The target was a response regulatory domain-containing protein from the Bacteroidota/Chlorobiota group, with the sequence: MKKLLIVDDEKDYLNSLVVSLRKKFDITFATNYSSALGELQKGVDIALIDIRLVKNDEKNIDGLKILEWIKMNKPEISAFIMSSYTEFSYAEHALNLGAKHFFKKPIDIISLTAILQEKG

The starting design was a 71-residue minibinder: NKEEMMKEMARLMIRVLRRLKREGLMSEEAVEEMIEEVEKAEKKNEEALRELFYDVMQIAFELINEARKKQ

The site comprised a target helix bearing Phe88, Ala91, Glu92 and Leu95, the preceding loop residue Tyr85, and a loop and strand running from Ala99 to Lys104. Binder helix 1 laid Met5 and Met9 against the target's Tyr85 and Phe88 and paired Arg15 with its Glu92. Binder helix 3 spanned the site, with Phe61 nestled among the target's Leu95 and residues Ala99 to Phe102. All swaps were in the binder, and every residue numbered above 71 belongs to the target. Structures and binding outcomes alike were computed rather than measured.

## Candidate 1

Under Arg15Tyr/Arg50Lys/Phe61Trp/Glu62Leu, predicted affinity fell far below that of the starting design. No reliable pose emerged. The swaps removed the charges that had paired with the target's Glu92 and Lys119 and enlarged the closely surrounded ring at position 61, any of which could have contributed.

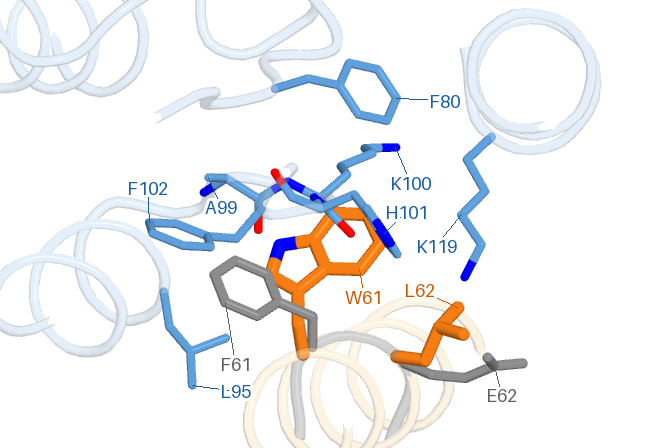
Phe61Trp/Glu62Leu is overlaid on the earlier pose near target Leu95, His101 and Lys119, with old side chains gray, new ones orange and target residues blue. Dashes in these pictures mark polar contacts in a single prediction; the text counts only contacts that most of the models share.

## Candidate 2

For modelled binding, Arg15Lys was essentially inconsequential. Lysine kept the salt bridge to the target's Glu92 and also packed against it, suggesting that either positive side chain could serve here. The starting design remained the current lead.

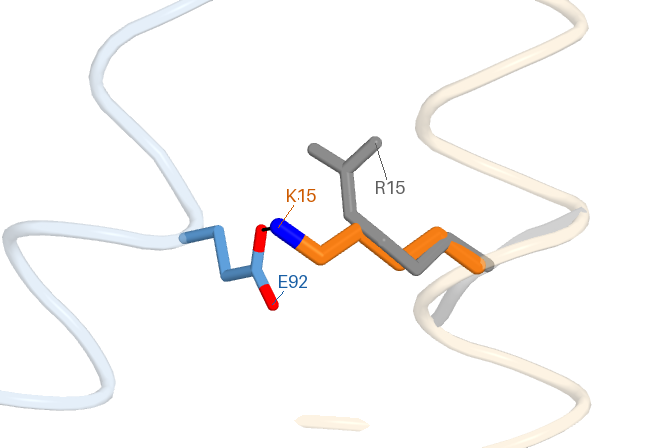
Arg15Lys is shown beside target Glu92.

## Candidate 3

The Val16Tyr variant was predicted to bind far less tightly than the current lead. Val16, in helix 1, had rested against the target's Glu92, whereas the tyrosine variant could not be placed with confidence. The space between the two helices was probably too narrow for an aromatic ring.

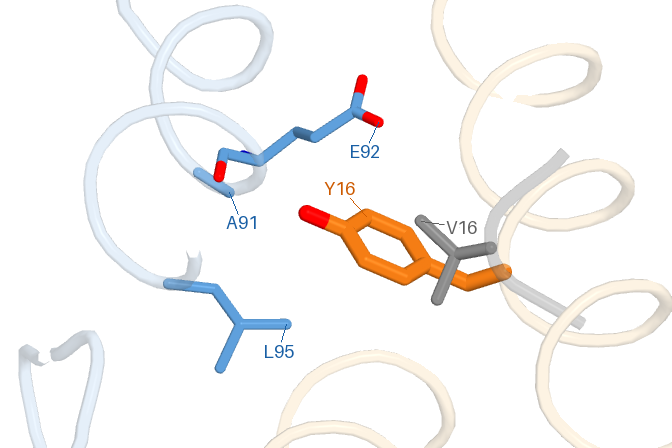
Val16Tyr is shown with target Ala91, Glu92 and Leu95.

## Candidate 4

Arg15Tyr/Phe61Ser/Ile64Phe/Arg68Glu greatly weakened computed affinity. The binding arrangement became uncertain. In the current lead, Phe61 and Ile64 packed against the target's Leu95 while Arg68 hydrogen-bonded to its backbone. Disturbing this cluster along with the Arg15 salt bridge plausibly cost too much, although no single swap could be blamed.

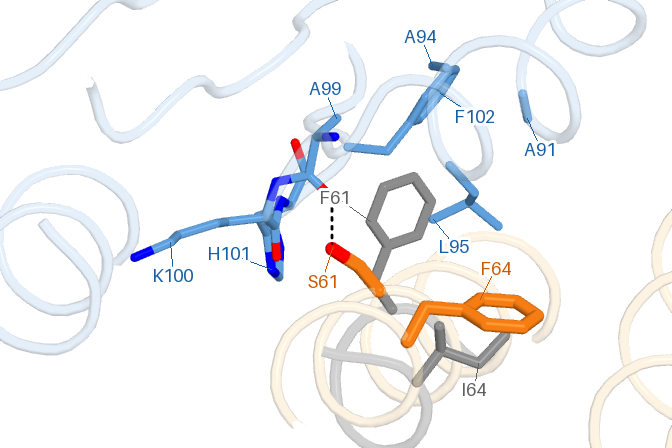
Phe61Ser/Ile64Phe is shown with target Leu95, His101 and Phe102.

## Candidate 5

Once Glu8Ala/Arg50Leu/Phe53Ile/Phe61Tyr was in the sequence, expected affinity was much lower. No dependable complex was obtained. Position 53 lost the ring that had met the target's Phe88, and position 61 gained a hydroxyl in close quarters. Both were possible causes, inseparable from the other swaps.

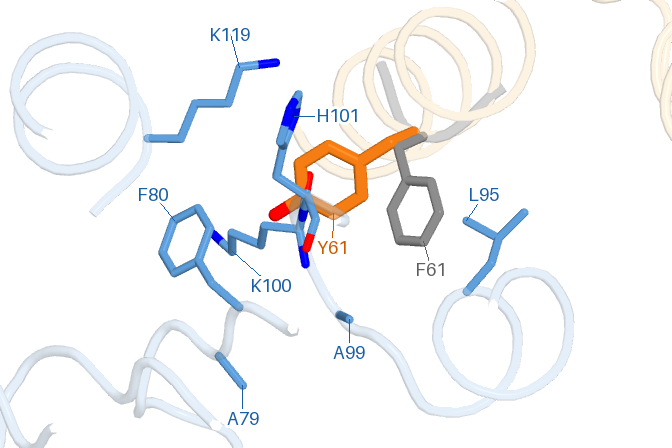
Phe61Tyr is overlaid on the earlier pose near target Leu95, Ala99 and His101.

## Candidate 6

When the binder took on Arg50Ala, the result was an improvement in predicted binding. Alanine in helix 3 still packed against the target's Tyr85, so that contact did not require a long, charged side chain. Elsewhere, binder Arg19 gained a salt bridge to target Glu92. Trimming the arginine may have let the binder settle more favorably. This candidate became the current lead.

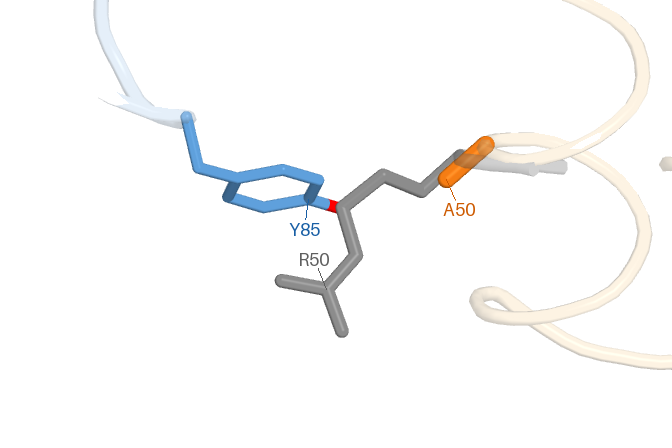
Arg50Ala is shown beside target Tyr85.

## Candidate 7

Under Lys7Arg/Met34Tyr/Ala50Gln/Ile59Val, computed affinity held roughly steady. Glutamine lay against the target's Tyr85 as alanine had, suggesting room for a longer neutral side chain. Positions 7, 34 and 59 made no lasting target contact before or after. None of these swaps was kept.

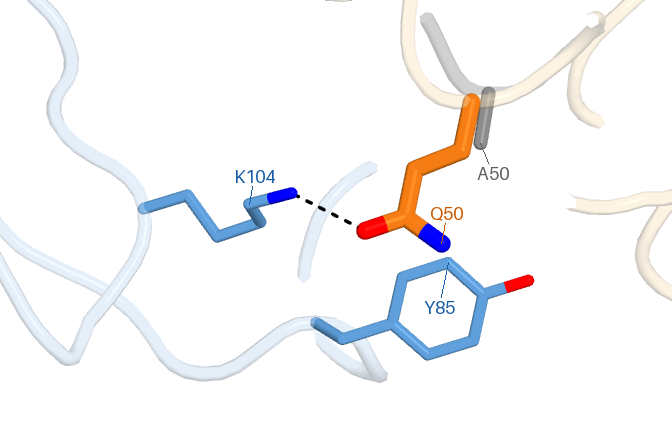
Ala50Gln is shown with target Tyr85 and Lys104.

## Candidate 8

For predicted binding, Leu12Arg/Tyr54Met/Phe61Tyr/Asn65Ser was very harmful. New polar contacts did form: Arg12 made a salt bridge to target Glu92, and Tyr61 hydrogen-bonded to the backbone of Ala91 and Leu95. However, Ser65 lost the asparagine's hold on target Ala99 and Lys100, Met54 exchanged Phe102 for Phe88 as a partner, and binder Met5, Glu8 and Met9 all left Phe88. The added bonds apparently could not repay these losses.

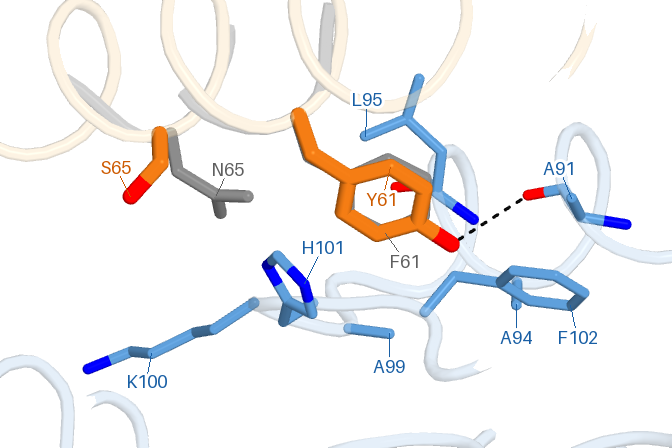
Phe61Tyr/Asn65Ser is shown with target Ala91, Leu95, Ala99 and Lys100.

## Candidate 9

The Met9Arg/Leu12Val/Phe53Trp/Tyr54Phe variant was modelled as binding much less tightly than the current lead. The larger Trp53 reached the target's Phe102, but Phe54 made no stable contact, and Val12 met Glu92 instead of Ser89. Arg9 lacked the methionine's contact with target Tyr85, while binder Met5 lost both Tyr85 and Phe88. Helix 1 seemed to have loosened from this aromatic patch.

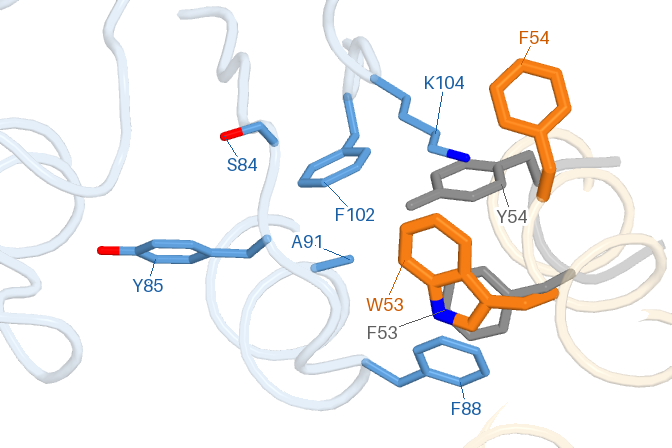
Phe53Trp/Tyr54Phe is shown with target Phe88, Phe102 and Lys104.

## Candidate 10

Met9Ile/Arg15Lys/Val16Asn/Arg19Thr sharply weakened expected affinity. The variant had no trustworthy pose. Since Arg15Lys alone had been tolerated, the other helix 1 swaps were likelier causes. Threonine was probably too short to replace Arg19 at the target's Glu92 and Asn96, asparagine made a packing position polar, and branched isoleucine may have fitted Tyr85 and Phe88 less well than flexible methionine.

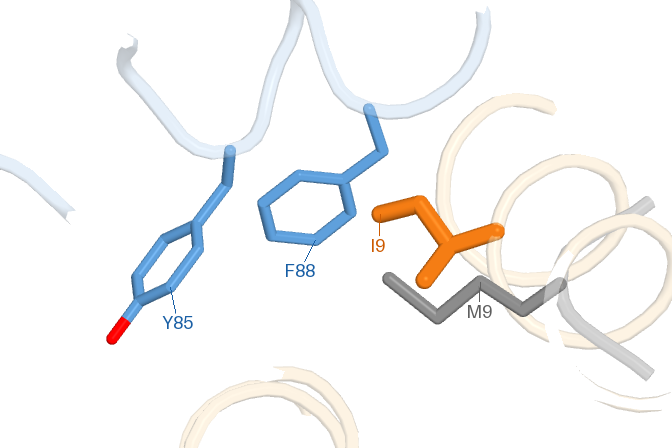
Met9Ile is shown with target Tyr85 and Phe88.

## Candidate 11

With Tyr54Phe in the sequence, predicted affinity was lower. The ring still lay against the target's Phe102 and Lys104, and the only contact lost was farther along helix 3, between binder Asn65 and target Lys100. The tyrosine hydroxyl therefore seemed to matter, although the contacts did not reveal why.

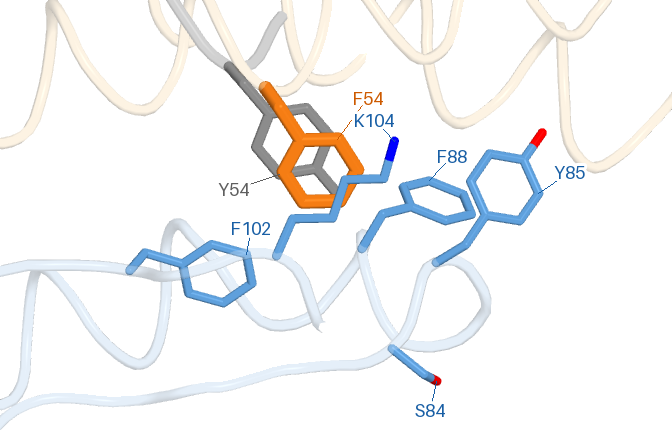
Tyr54Phe is shown with target Tyr85, Phe102 and Lys104.

## Candidate 12

Giving the binder Glu8Tyr/Met9Trp/Met57Gln/Ile64Leu resulted in a large loss of modelled binding. Its position on the target was left unresolved. Bulky rings at positions 8 and 9 may have crowded the target's Phe88, and polar glutamine may have been a poor substitute for Met57 against the methyl group of Ala91.

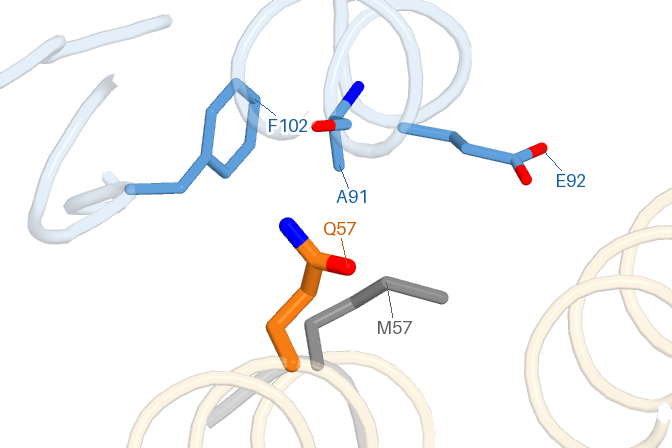
Met57Gln is overlaid on the earlier pose near target Ala91, Glu92 and Phe102.

## Candidate 13

Under Glu46Asp/Phe61Ile/Asn65His/Arg68Tyr, computed affinity dropped steeply. No credible pose was found. The swaps replaced the helix 3 side chains that had hydrogen-bonded to the target's Tyr85 and to the backbone of Ala99 and Leu95. Such bonds depend on reach and angle, and isoleucine probably also covered less surface than Phe61.

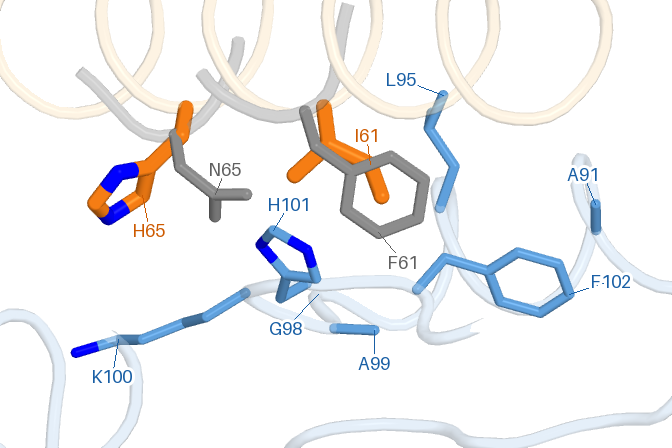
Phe61Ile/Asn65His is shown with target Leu95, Ala99, Lys100 and Phe102.

## Candidate 14

For predicted binding, Val16Ile/Glu46Leu/Ala50Val/Glu62Ser was beneficial. Ile16 kept the contact with target Glu92, and Val50 reached Lys104 as well as Tyr85. Leu46 gave up a hydrogen bond and only grazed Tyr85, which binder Met9 also left. Ser62 merely brushed Lys119, as Glu62 had in the current lead. Slightly larger nonpolar side chains at 16 and 50 may have improved the fit, but neither was tested alone. All four swaps were carried forward.

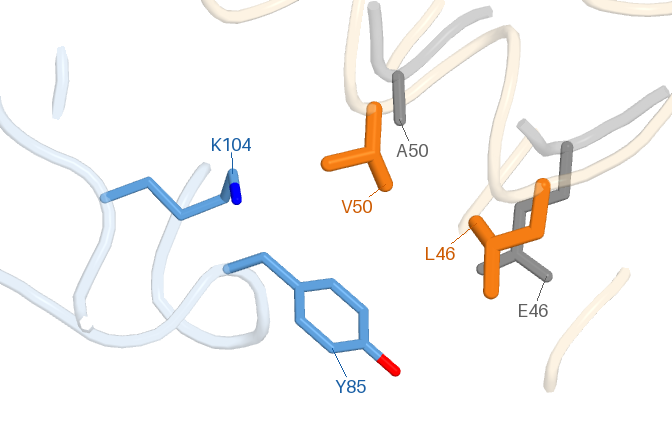
Glu46Leu/Ala50Val is shown with target Tyr85 and Lys104.

## Candidate 15

The Met13Ala/Gln58Gly/Asn65Asp/Lys69Ala variant was predicted to bind more tightly than the current lead. Asp65 traded a hydrogen bond to the target's Ala99 backbone for salt bridges with Lys100 and Lys119. Gly58 retained little of the glutamine's contact with His101, and positions 13 and 69 had no steady target partner in either design. Placing an acid beside the lysines was a plausible source of the gain, though it was not isolated. This candidate became the current lead.

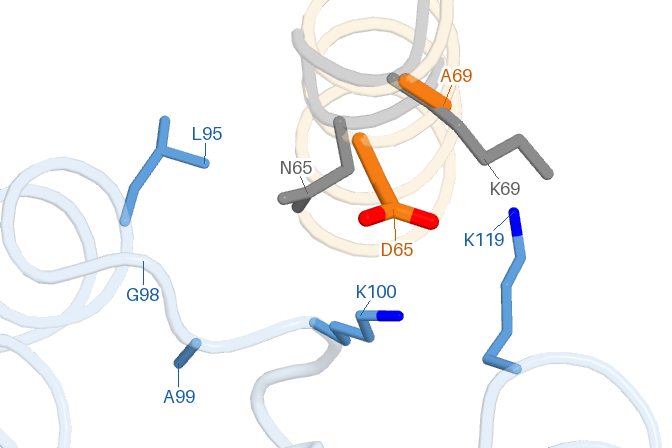
Asn65Asp/Lys69Ala is shown with target Ala99, Lys100 and Lys119.

## Candidate 16

Arg19Ile/Tyr54Glu/Met57Phe/Asp65Pro severely weakened computed affinity. The complex could not be modelled reliably. The swaps removed the charges at 19 and 65 that had paired with the target's Glu92, Lys100 and Lys119, along with the ring that lay against Phe102. Proline may also have distorted the late part of helix 3.

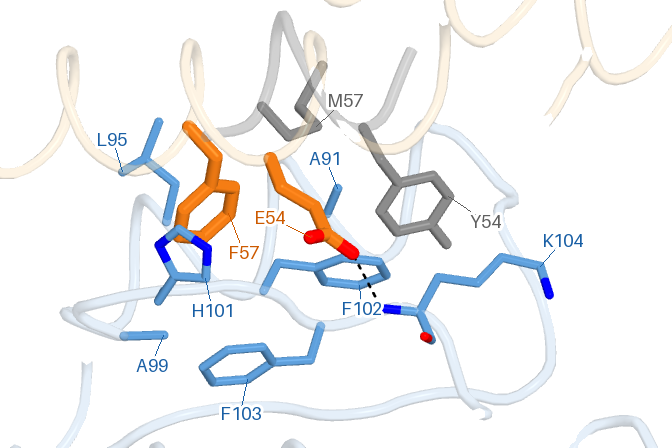
Tyr54Glu/Met57Phe is shown with target Ala91, Phe102 and Lys104.

## Candidate 17

Once Ala48Pro/Leu52Thr/Ile64Val/Asp65Glu was in the sequence, expected affinity was about the same. Val64 still met the target's Leu95, and positions 48 and 52 stayed out of regular contact. Glu65 kept the salt bridge to Lys100 but not to Lys119, suggesting that the latter was dispensable here. The current lead was retained.

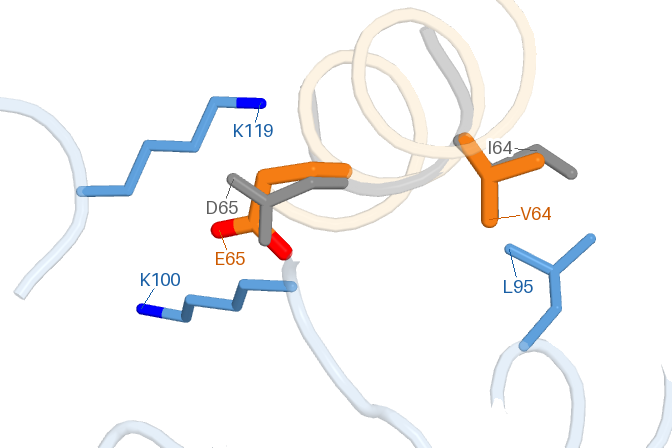
Ile64Val/Asp65Glu is shown with target Leu95, Lys100 and Lys119.

## Candidate 18

When the binder took on Leu12Phe, the result was a large loss of predicted binding. Phenylalanine kept the leucine's contacts with target Phe88 and Ser89 and added Glu92, but binder Phe53 came away from Ala91. The rigid ring may have shifted the neighboring packing, although so small a change in contacts did not fully explain the loss.

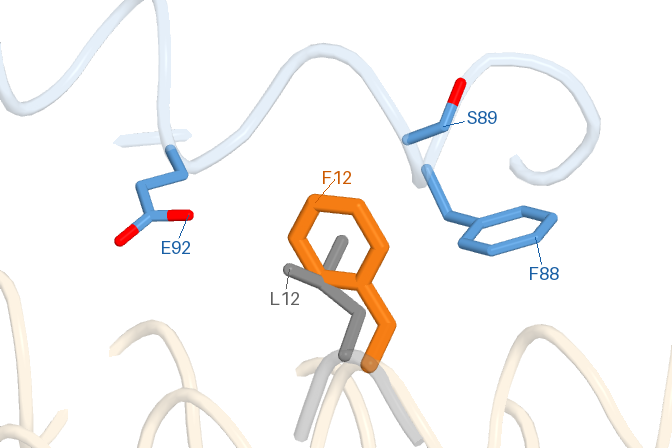
Leu12Phe is shown with target Phe88, Ser89 and Glu92.

## Candidate 19

Under Met5Arg/Glu8Asn/Met9Gln/Arg68Trp, modelled affinity went down sharply. No well-defined pose remained. Polar side chains replaced the methionines covering the target's Phe88, and tryptophan replaced the arginine bonded to the Leu95 backbone, so both ends of the interface may have suffered.

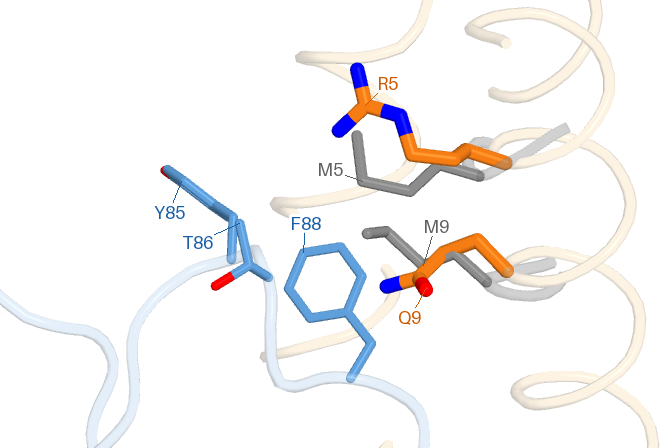
Met5Arg/Met9Gln is shown with target Tyr85, Thr86 and Phe88.

## Final design

The best design overall was candidate 15, which was predicted to bind far better than the start, with a confidently modelled interface. It carried Met13Ala/Val16Ile/Glu46Leu/Arg50Val/Gln58Gly/Glu62Ser/Asn65Asp/Lys69Ala.

Its sequence was: NKEEMMKEMARLAIRILRRLKREGLMSEEAVEEMIEEVEKAEKKNLEALVELFYDVMGIAFSLIDEARAKQ

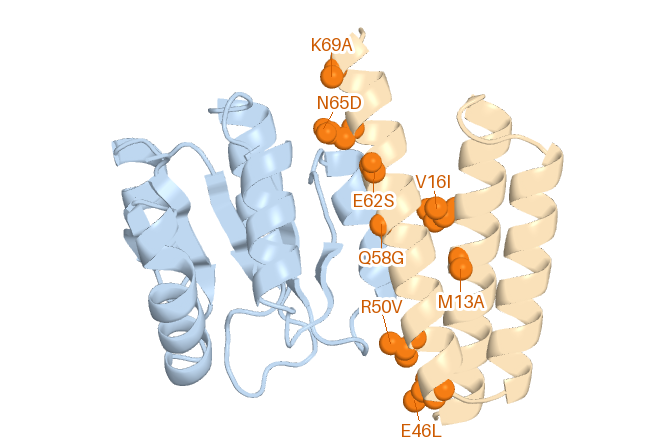
The final complex is shown with the target pale blue, the binder pale orange and side chains that differ from the start as orange spheres.

## What the target wanted

The predictions favored closely fitted nonpolar packing flanked by complementary charges. On binder helix 1, Met5, Met9 and Leu12 covered the target's Phe88, while valine or isoleucine suited position 16. Positive side chains faced target Glu92, with arginine or lysine at 15 and arginine at 19.

On helix 3, the predictions favored a neutral residue such as alanine or valine at 50 beside target Tyr85, and tyrosine over phenylalanine at 54. Binder Phe53 and Met57 covered target Ala91, while Phe61, Arg68 and isoleucine or valine at 64 gathered around Leu95. An acid at 65, facing target Lys100, was part of the best combination.

The clearest things to avoid were aromatic rings at 12 and 16 and loss of the hydroxyl at 54, each of which lowered predicted affinity as a single swap. Every candidate that replaced Met9 or Phe61 also fared far worse, though always alongside other swaps. Added contacts were no guarantee of better predicted binding when existing packing was lost.